The binder covered a largely helical patch on a SleB domain-containing cell wall hydrolase from Rhodospirillales. The patch combined a stretch of nonpolar side chains with an acidic edge, and a 64-residue minibinder lay across it with two helices joined by a short loop.

Target sequence: MHDHPLSEQIDYLARTIYGEARGETDLGKQAVGWVVKNRANRGGWWGDDIVCVCVKPWQFSCWNENDPNRDKLLQVTLDDEVFAKCYSAALLVILDHCPDASVGSTHYHTRSVSPDWAKNKTPVGQIGSHLFYNDIQ

Starting binder sequence: MEEEDEEAYRRIRKLLEEVEEVYEIVEGAAKRLRERGKKSSKFLEEILPQLSVLASEYYAIKRQ

This is the structural model for those sequences.
């Protein structure tokens, strides 16, 4: 977190929330933001800071070069009302000004999918469209 | 020890500058949204006091 300026950390997290959760409630946006922060805090394969976690290949499809939403992701600014809400959520997460609604989760998926890693696991919580897991290796 | 104190001071000053930068970004965007009649300006306006408190905390440490 110390290798990137605060404004850059918030911007990358906000764009990740925009790509992953822009239609979710404020709480759902915060929970996704916390998953990214929890991954960064654990480091290792995930990456050692928020920016590294956000852009690490295959973590968030919205950052993939061939993702249909990538151009919108890169172009959106705080003048967009939806992005403004994502930015607010990102800032609250980074500053620890909201509780970790994901309860320490490093994994989530939408209710419409059944990833193999989630088999035989009980989500720690559901917020909106997302199921969160804090016990995945 | 004096080198560690100087590094801590430089780090706190950098964090203060970074918080001030974020404040200006958020304040500018909130003004533009408000001028366009967008209600989402309130989300940004609500976080400005939190940034101000953080800046005040860094400033208090710097004065020591």
């Amino acid at each position: 977190m110390h290798d990137h300026p605060l404004s850059e950390q918030i911007d990358y997290l906000a764009r990740t929330i925009y790509g992953e959760a822009r239609g979710e409630t404020d709480l759902g946006k915060q929970a996704v933001g916390w998953v990214v922060k929890n991954r960064a805090n654990r480091g290792g394969w995930w990456g050692d800071d928020i920016v590294c976690v956000c852009v690490k290949p295959w973590q968030f499809s919205c950052w993939n070069e061939n993702d249909p939403n990538r151009d919108k992701l890169l172009q959106v600014t705080l003048d967009d009302e939806v992005f403004a809400k994502c930015y607010s959520a990102a800032l609250l997460v980074i500053l620890d000004h909201c509780p970790d609604a994901s309860v320490g989760s490093t994994h989530y998926h939408t209710r419409s999918v059944s990833p193999d890693w989630a088999k035989n696991k009980t989500p720690v919580g559901q917020i909106g469209s997302h199921l969160f897991y804090n016990d995945i290796q | 020890m004096e080198e560690e104190d100087e590094e801590a001071y430089r780090r706190i000053r950098k964090l203060l500058e970074e918080v001030e930068e974020v404040y200006e970004i958020v304040e500018g965007a909130a003004k533009r949204l408000r001028e366009r009649g967008k209600k989402s300006s309130k989300f940004l306006e609500e976080i400005l006091p939190q940034l101000s408190v953080l800046a005040s905390e860094y400033y208090a440490i710097k004065r020591q």

The binder's first helix ran from the target's Pro5, Leu6 and Ser7 to Leu78 and Asp79. Its second helix returned past the target's Glu81, Ala84, Lys85 and Ser88 to Leu91, Leu95 and His97. All structures and binding outcomes here were computed, and none was measured. Each trial was compared with the parent sequence, meaning the best design up to that point.

## Trial 1: positions 11 and 47

With arginine 11 to glutamine and isoleucine 47 to aspartate in place, predicted binding fell sharply. In the parent sequence, Arg11 had hydrogen-bonded to the target's His2, and Ile47 had rested against its Ser88 and Leu91. The variant could not be placed reliably on the target. Pressing a carboxylate against a leucine costs it water without supplying a polar partner, which made Asp47 a plausible cause, although the two substitutions were not separated.

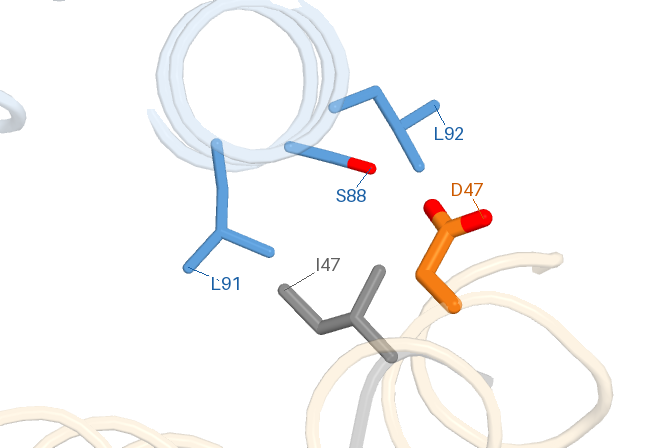
Isoleucine 47 to aspartate, laid onto the parent pose near Ser88, Leu91 and Leu92, with the old side chain gray, the new one orange and target residues blue. In every panel, a dashed line is a polar contact in that particular model; the discussion ignores those that don't recur across predictions.

## Trial 2: positions 33 and 39

When leucine 33 to arginine and lysine 39 to asparagine were introduced, the parent sequence remained the better predicted binder. Leu33 had packed against the target's Asp79, whereas Arg33 formed a salt bridge with its Glu81. Lys39 had only grazed Glu81, and Asn39 made no lasting contact.

Elsewhere, the binder's Glu21 gained packing against the target's Ser7, but Ser40 lost its packing on target Glu81, and Leu44 on target Leu78. The new charge pair apparently did not make up for a looser fit nearby.

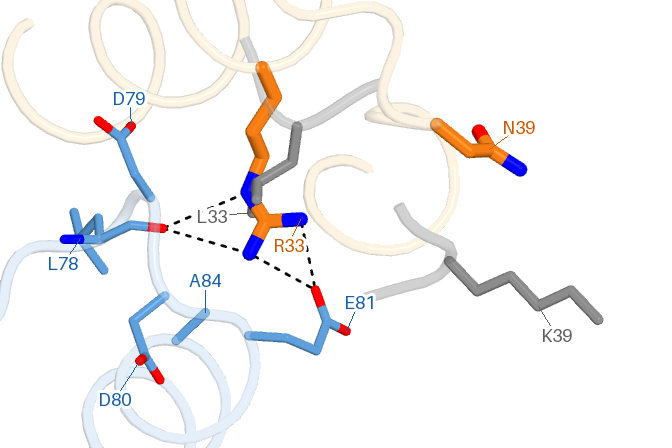
Leucine 33 to arginine and lysine 39 to asparagine, near the target's Leu78, Asp79 and Glu81.

## Trial 3: positions 32 and 47

The variant carrying arginine 32 to leucine and isoleucine 47 to valine was predicted to bind far worse. It yielded no trustworthy pose. Leucine could not reproduce the salt bridge from Arg32 to the target's Asp79, and valine offered one carbon fewer than Ile47 to the target's Ser88 and Leu91. Either loss, or both, could have been responsible.

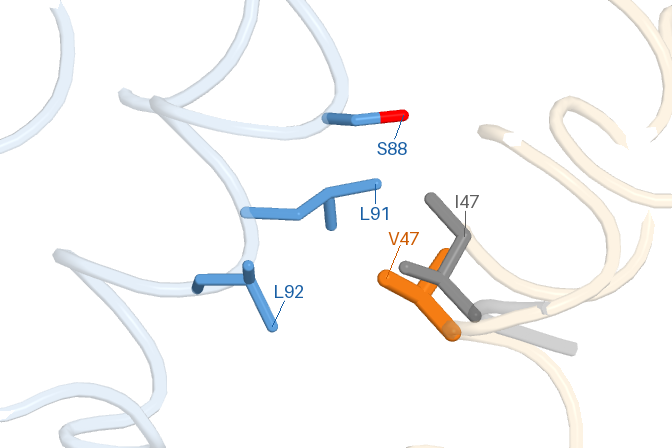
Isoleucine 47 to valine, beside the target's Ser88, Leu91 and Leu92.

## Trial 4: position 26

Substituting valine 26 to tyrosine pushed predicted binding steeply downward. Val26, in the first helix, had made only glancing contact with the target's Tyr87, and with tyrosine there the complex became uncertain. A light contact need not mean spare room, and the aromatic ring was probably too large for the space.

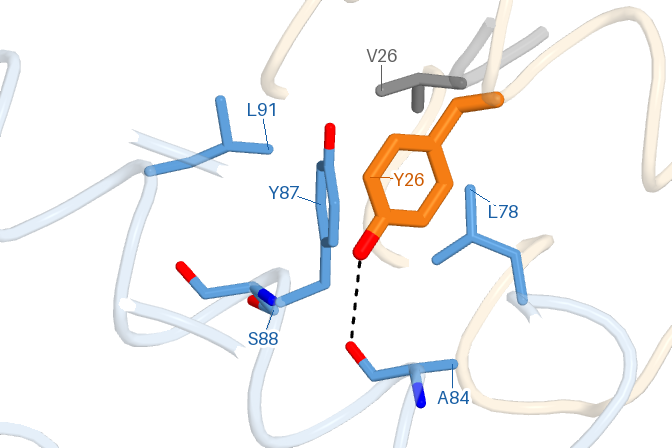
Valine 26 to tyrosine, among the target's Leu78, Ala84, Tyr87, Ser88 and Leu91.

## Trial 5: position 38

Lysine 38 to leucine appeared to leave predicted affinity higher. In the binder's loop, Lys38 had packed against the target's Glu81 without forming a salt bridge. Leu38 kept that packing, and the backbone of the binder's Phe43 gained a hydrogen bond to the target's Ser88. Glutamate has a nonpolar stem as well as a charged tip, and leucine may have covered that stem better than the flexible lysine. Leu38 entered the parent sequence.

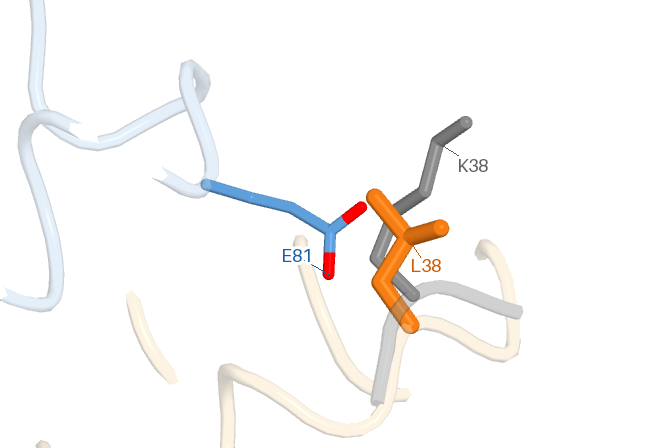
Lysine 38 to leucine, beside the target's Glu81.

## Trial 6: position 40

The computed verdict on serine 40 to alanine was essentially unchanged binding. Ser40, near the start of the second helix, had both packed against and hydrogen-bonded to the target's Glu81. Ala40 lost the hydroxyl but kept the packing and bonded through its backbone, as the binder's Lys39 now also did. These backbone bonds may have compensated, and the parent sequence kept its serine.

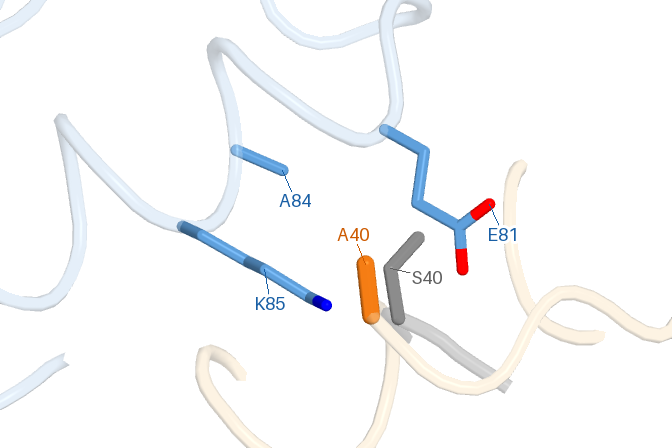
Serine 40 to alanine, near the target's Glu81, Ala84 and Lys85.

## Trial 7: positions 26 and 38

With valine 26 to serine and leucine 38 to lysine in place, modelled binding fell a long way. Val26 had brushed the target's Tyr87 and Leu91, and Leu38 had lain on its Glu81, but the variant had no dependable pose. Because restoring Lys38 left a sequence that differed from the start only by Ser26, the serine was the likely reason the pose dissolved. Taken with the tyrosine result, this suggested that position 26 needed a compact, nonpolar side chain.

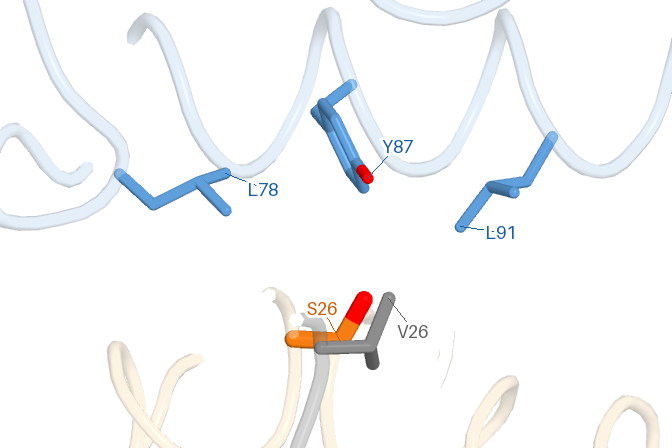
Valine 26 to serine, near the target's Leu78, Tyr87 and Leu91.

## Trial 8: positions 19 and 50

Once valine 19 to threonine and glutamine 50 to leucine were made, the parent sequence was outperformed as a predicted binder. Thr19 only skimmed the target's Leu6, as Val19 had. Gln50 had packed against and hydrogen-bonded to the target's His97, while Leu50 kept the packing alone.

An exposed hydrogen bond often earns little because water competes for both partners, and leucine may have better suited a site near the target's Leu91, Leu92 and Leu95. Neither substitution was tested alone, so the gain belonged to the pair, and both were carried forward.

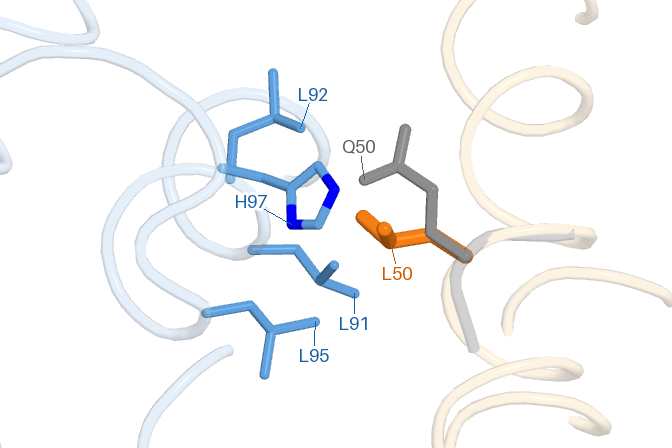
Glutamine 50 to leucine, near the target's Leu91, Leu92, Leu95 and His97.

## Trial 9: position 44

The leucine 44 to arginine variant was expected to bind the target far more weakly. Leu44 had reached from the second helix onto the target's Leu78 and Ala84, and no credible complex emerged with arginine. Neither of those target side chains could satisfy a charge, so the long, strongly hydrated arginine was probably a poor match in both shape and chemistry.

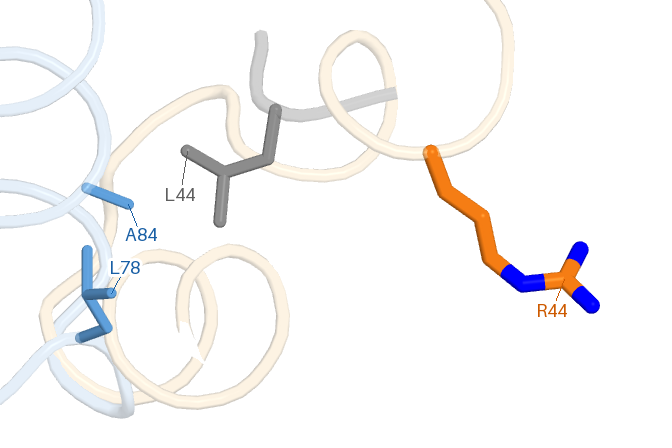
Leucine 44 to arginine, laid onto the parent pose beside the target's Leu78 and Ala84.

## Trial 10: positions 32 and 44

Together, arginine 32 to asparagine and leucine 44 to methionine drove predicted binding far downward. The pose again became unreliable. Asparagine lacked the reach and charge for Arg32's salt bridge to the target's Asp79, while methionine stayed nonpolar but lacked the branched shape that Leu44 presented to target Leu78 and Ala84. This second setback involving Arg32 hinted that its salt bridge mattered, though each had come with another substitution.

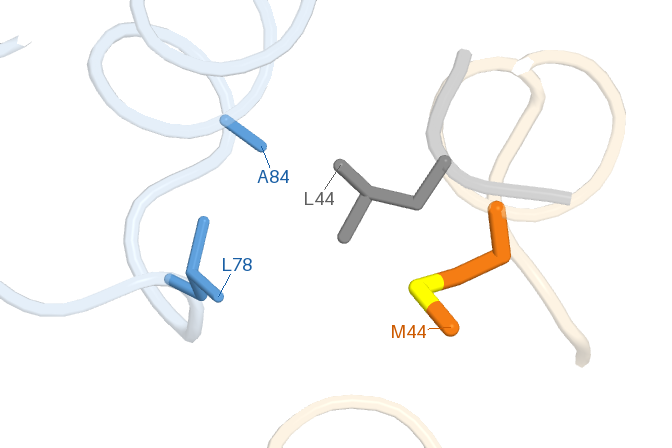
Leucine 44 to methionine, beside the target's Leu78 and Ala84.

## Trial 11: position 37

Glycine 37 to tyrosine seemed to leave computed affinity much lower. Gly37, in the loop, had no lasting contact with the target, yet the variant could not be positioned with confidence. The contacts did not explain this. Glycine permits backbone angles that other residues resist, and the turn between the helices may have depended on them.

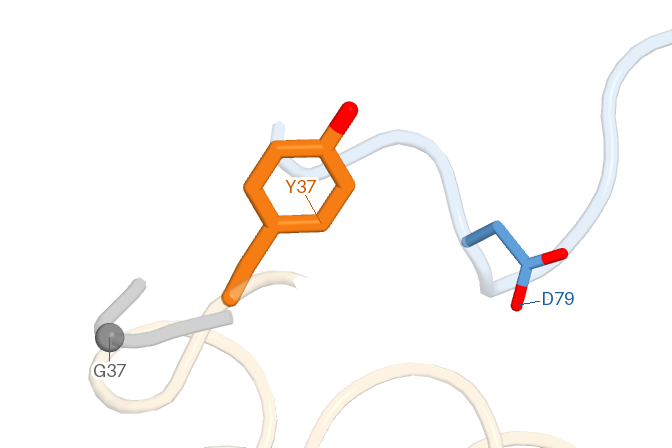
Glycine 37 to tyrosine, near the target's Asp79.

## Trial 12: position 43

The verdict on phenylalanine 43 to valine was improved binding, as predicted. Phe43 had packed against the target's Asp26 and Lys85, with a backbone hydrogen bond to its Ser88. Val43 retained only the packing on Lys85, so the contacts alone did not account for the gain. Possibly the smaller side chain let the second helix settle more comfortably, or avoided shielding a target carboxylate from water. Val43 joined the parent sequence.

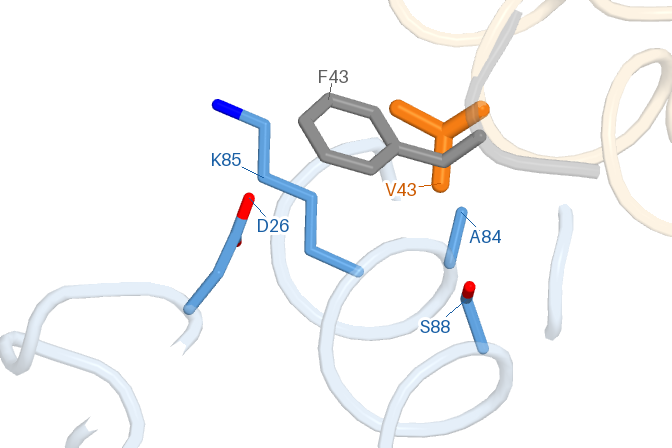
Phenylalanine 43 to valine, near the target's Asp26, Ala84, Lys85 and Ser88.

## Trial 13: positions 40 and 44

With serine 40 to alanine and leucine 44 to arginine in place, predicted binding dropped heavily. No convincing pose remained to replace Ser40's hydrogen bonds with the target's Glu81 or Leu44's packing on its Leu78 and Ala84. The earlier single substitutions pointed to the arginine as the likely cause.

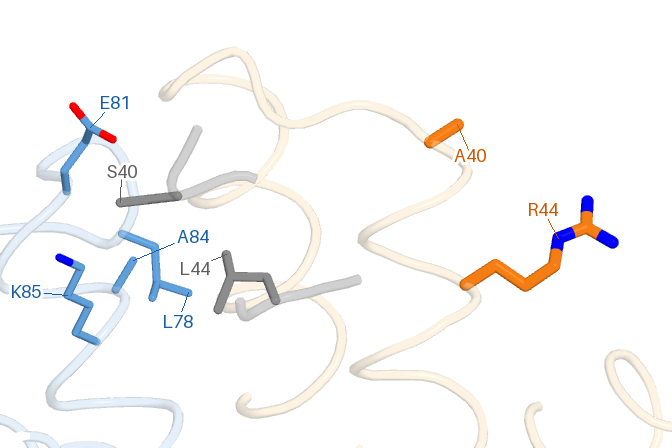
Serine 40 to alanine and leucine 44 to arginine, laid onto the parent pose near the target's Leu78, Glu81, Ala84 and Lys85.

## Trial 14: position 40

When serine 40 to alanine was made alone, the parent sequence was roughly matched as a predicted binder. The side-chain hydrogen bond to the target's Glu81 disappeared, but the packing and backbone bond persisted, and the binder's Lys39 again added a backbone bond to Glu81. The hydroxyl appeared dispensable, though removing it brought no advantage, and Ser40 stayed.

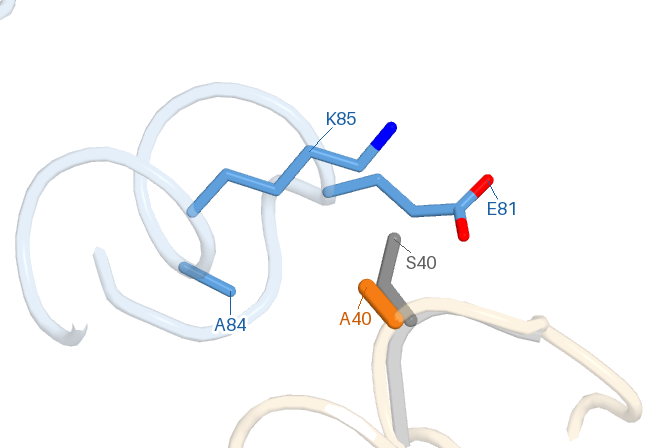
Serine 40 to alanine, with the target's Glu81, Ala84 and Lys85.

## Trial 15: position 44

The variant with only leucine 44 to arginine bound far worse, according to the prediction. Without Leu44 against the target's Leu78 and Ala84, the pose was once more in doubt. Arginine alone was thus enough to account for the result of trial 13.

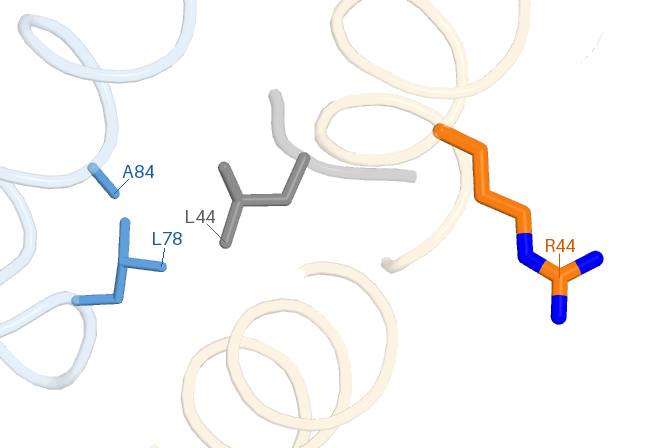
Leucine 44 to arginine, superimposed on the parent pose at the target's Leu78 and Ala84.

## Trial 16: position 37

Revisited in the current parent sequence, glycine 37 to tyrosine pushed expected binding sharply downward. As before, there was no steady target contact to lose, and the variant lacked a reliable pose. The repetition was consistent with a structural role for glycine in the loop.

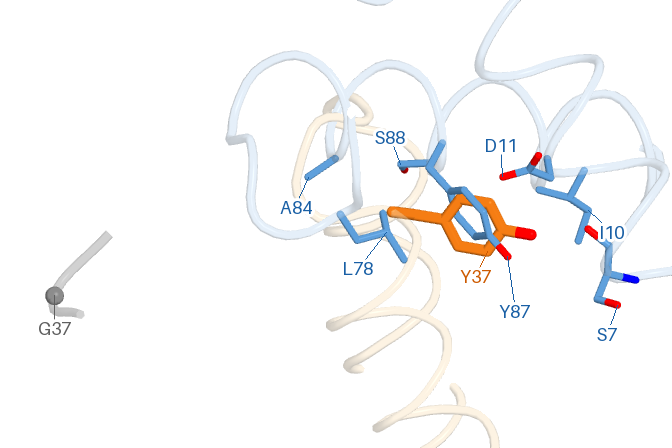
Glycine 37 to tyrosine, laid onto the parent pose, with target residues including Ser7, Ile10, Leu78 and Tyr87.

## Trial 17: positions 44 and 54

Leucine 44 to arginine with leucine 54 to isoleucine appeared to leave predicted affinity far lower. Leu44 had covered the target's Leu78 and Ala84, and Leu54 its Leu95, but the variant's placement was uncertain. Since Arg44 was so damaging alone, the trial said little about isoleucine at position 54.

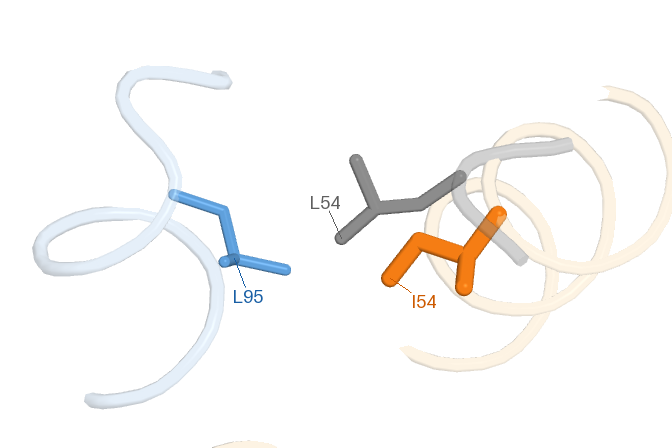
Leucine 54 to isoleucine, laid onto the parent pose beside the target's Leu95.

## The resulting design

The best design came from trial 12 and differed from the start by Thr19, Leu38, Val43 and Leu50. It was predicted to bind far better than the starting sequence, with a confidently modelled interface.

Final binder sequence: MEEEDEEAYRRIRKLLEETEEVYEIVEGAAKRLRERGLKSSKVLEEILPLLSVLASEYYAIKRQ

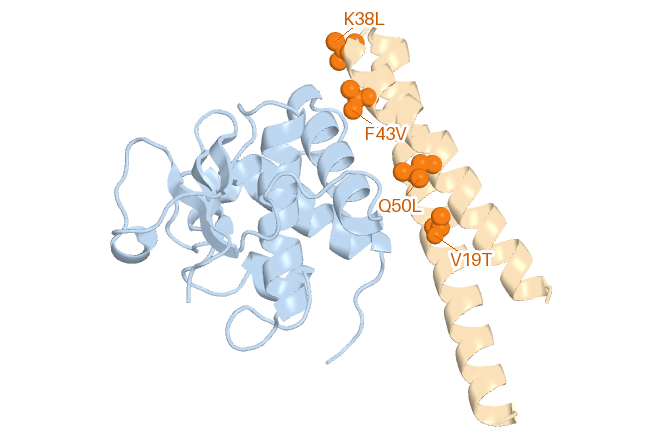
The whole final complex, with the target pale blue, the binder pale orange and the side chains that differ from the start as orange spheres.

The predictions favored a core of medium-sized aliphatic side chains. On the binder, these were Val26 against the target's Tyr87, Leu44 against Leu78 and Ala84, and Ile47 against Ser88 and Leu91. The binder's Val22, Ala29, Leu51 and Leu54 extended this nonpolar face, though none was tested alone. Around the rim, the predictions preferred Leu38 on the target's Glu81, the small Val43 on its Lys85, and Leu50 on its His97, the last in company with Thr19.

Polar contacts remained at the ends, where the binder's Glu18 and Glu21 bonded to the target's Leu6 backbone and Ser7, and its Arg32 and Arg36 engaged target Asp79. Serine and alanine served about equally at binder position 40. The predictions argued against arginine at 44, a bulky or polar residue at 26, and tyrosine in place of the loop's Gly37. Less certainly, because the evidence came from paired substitutions, they also argued against replacing Arg32, Leu33 or Ile47.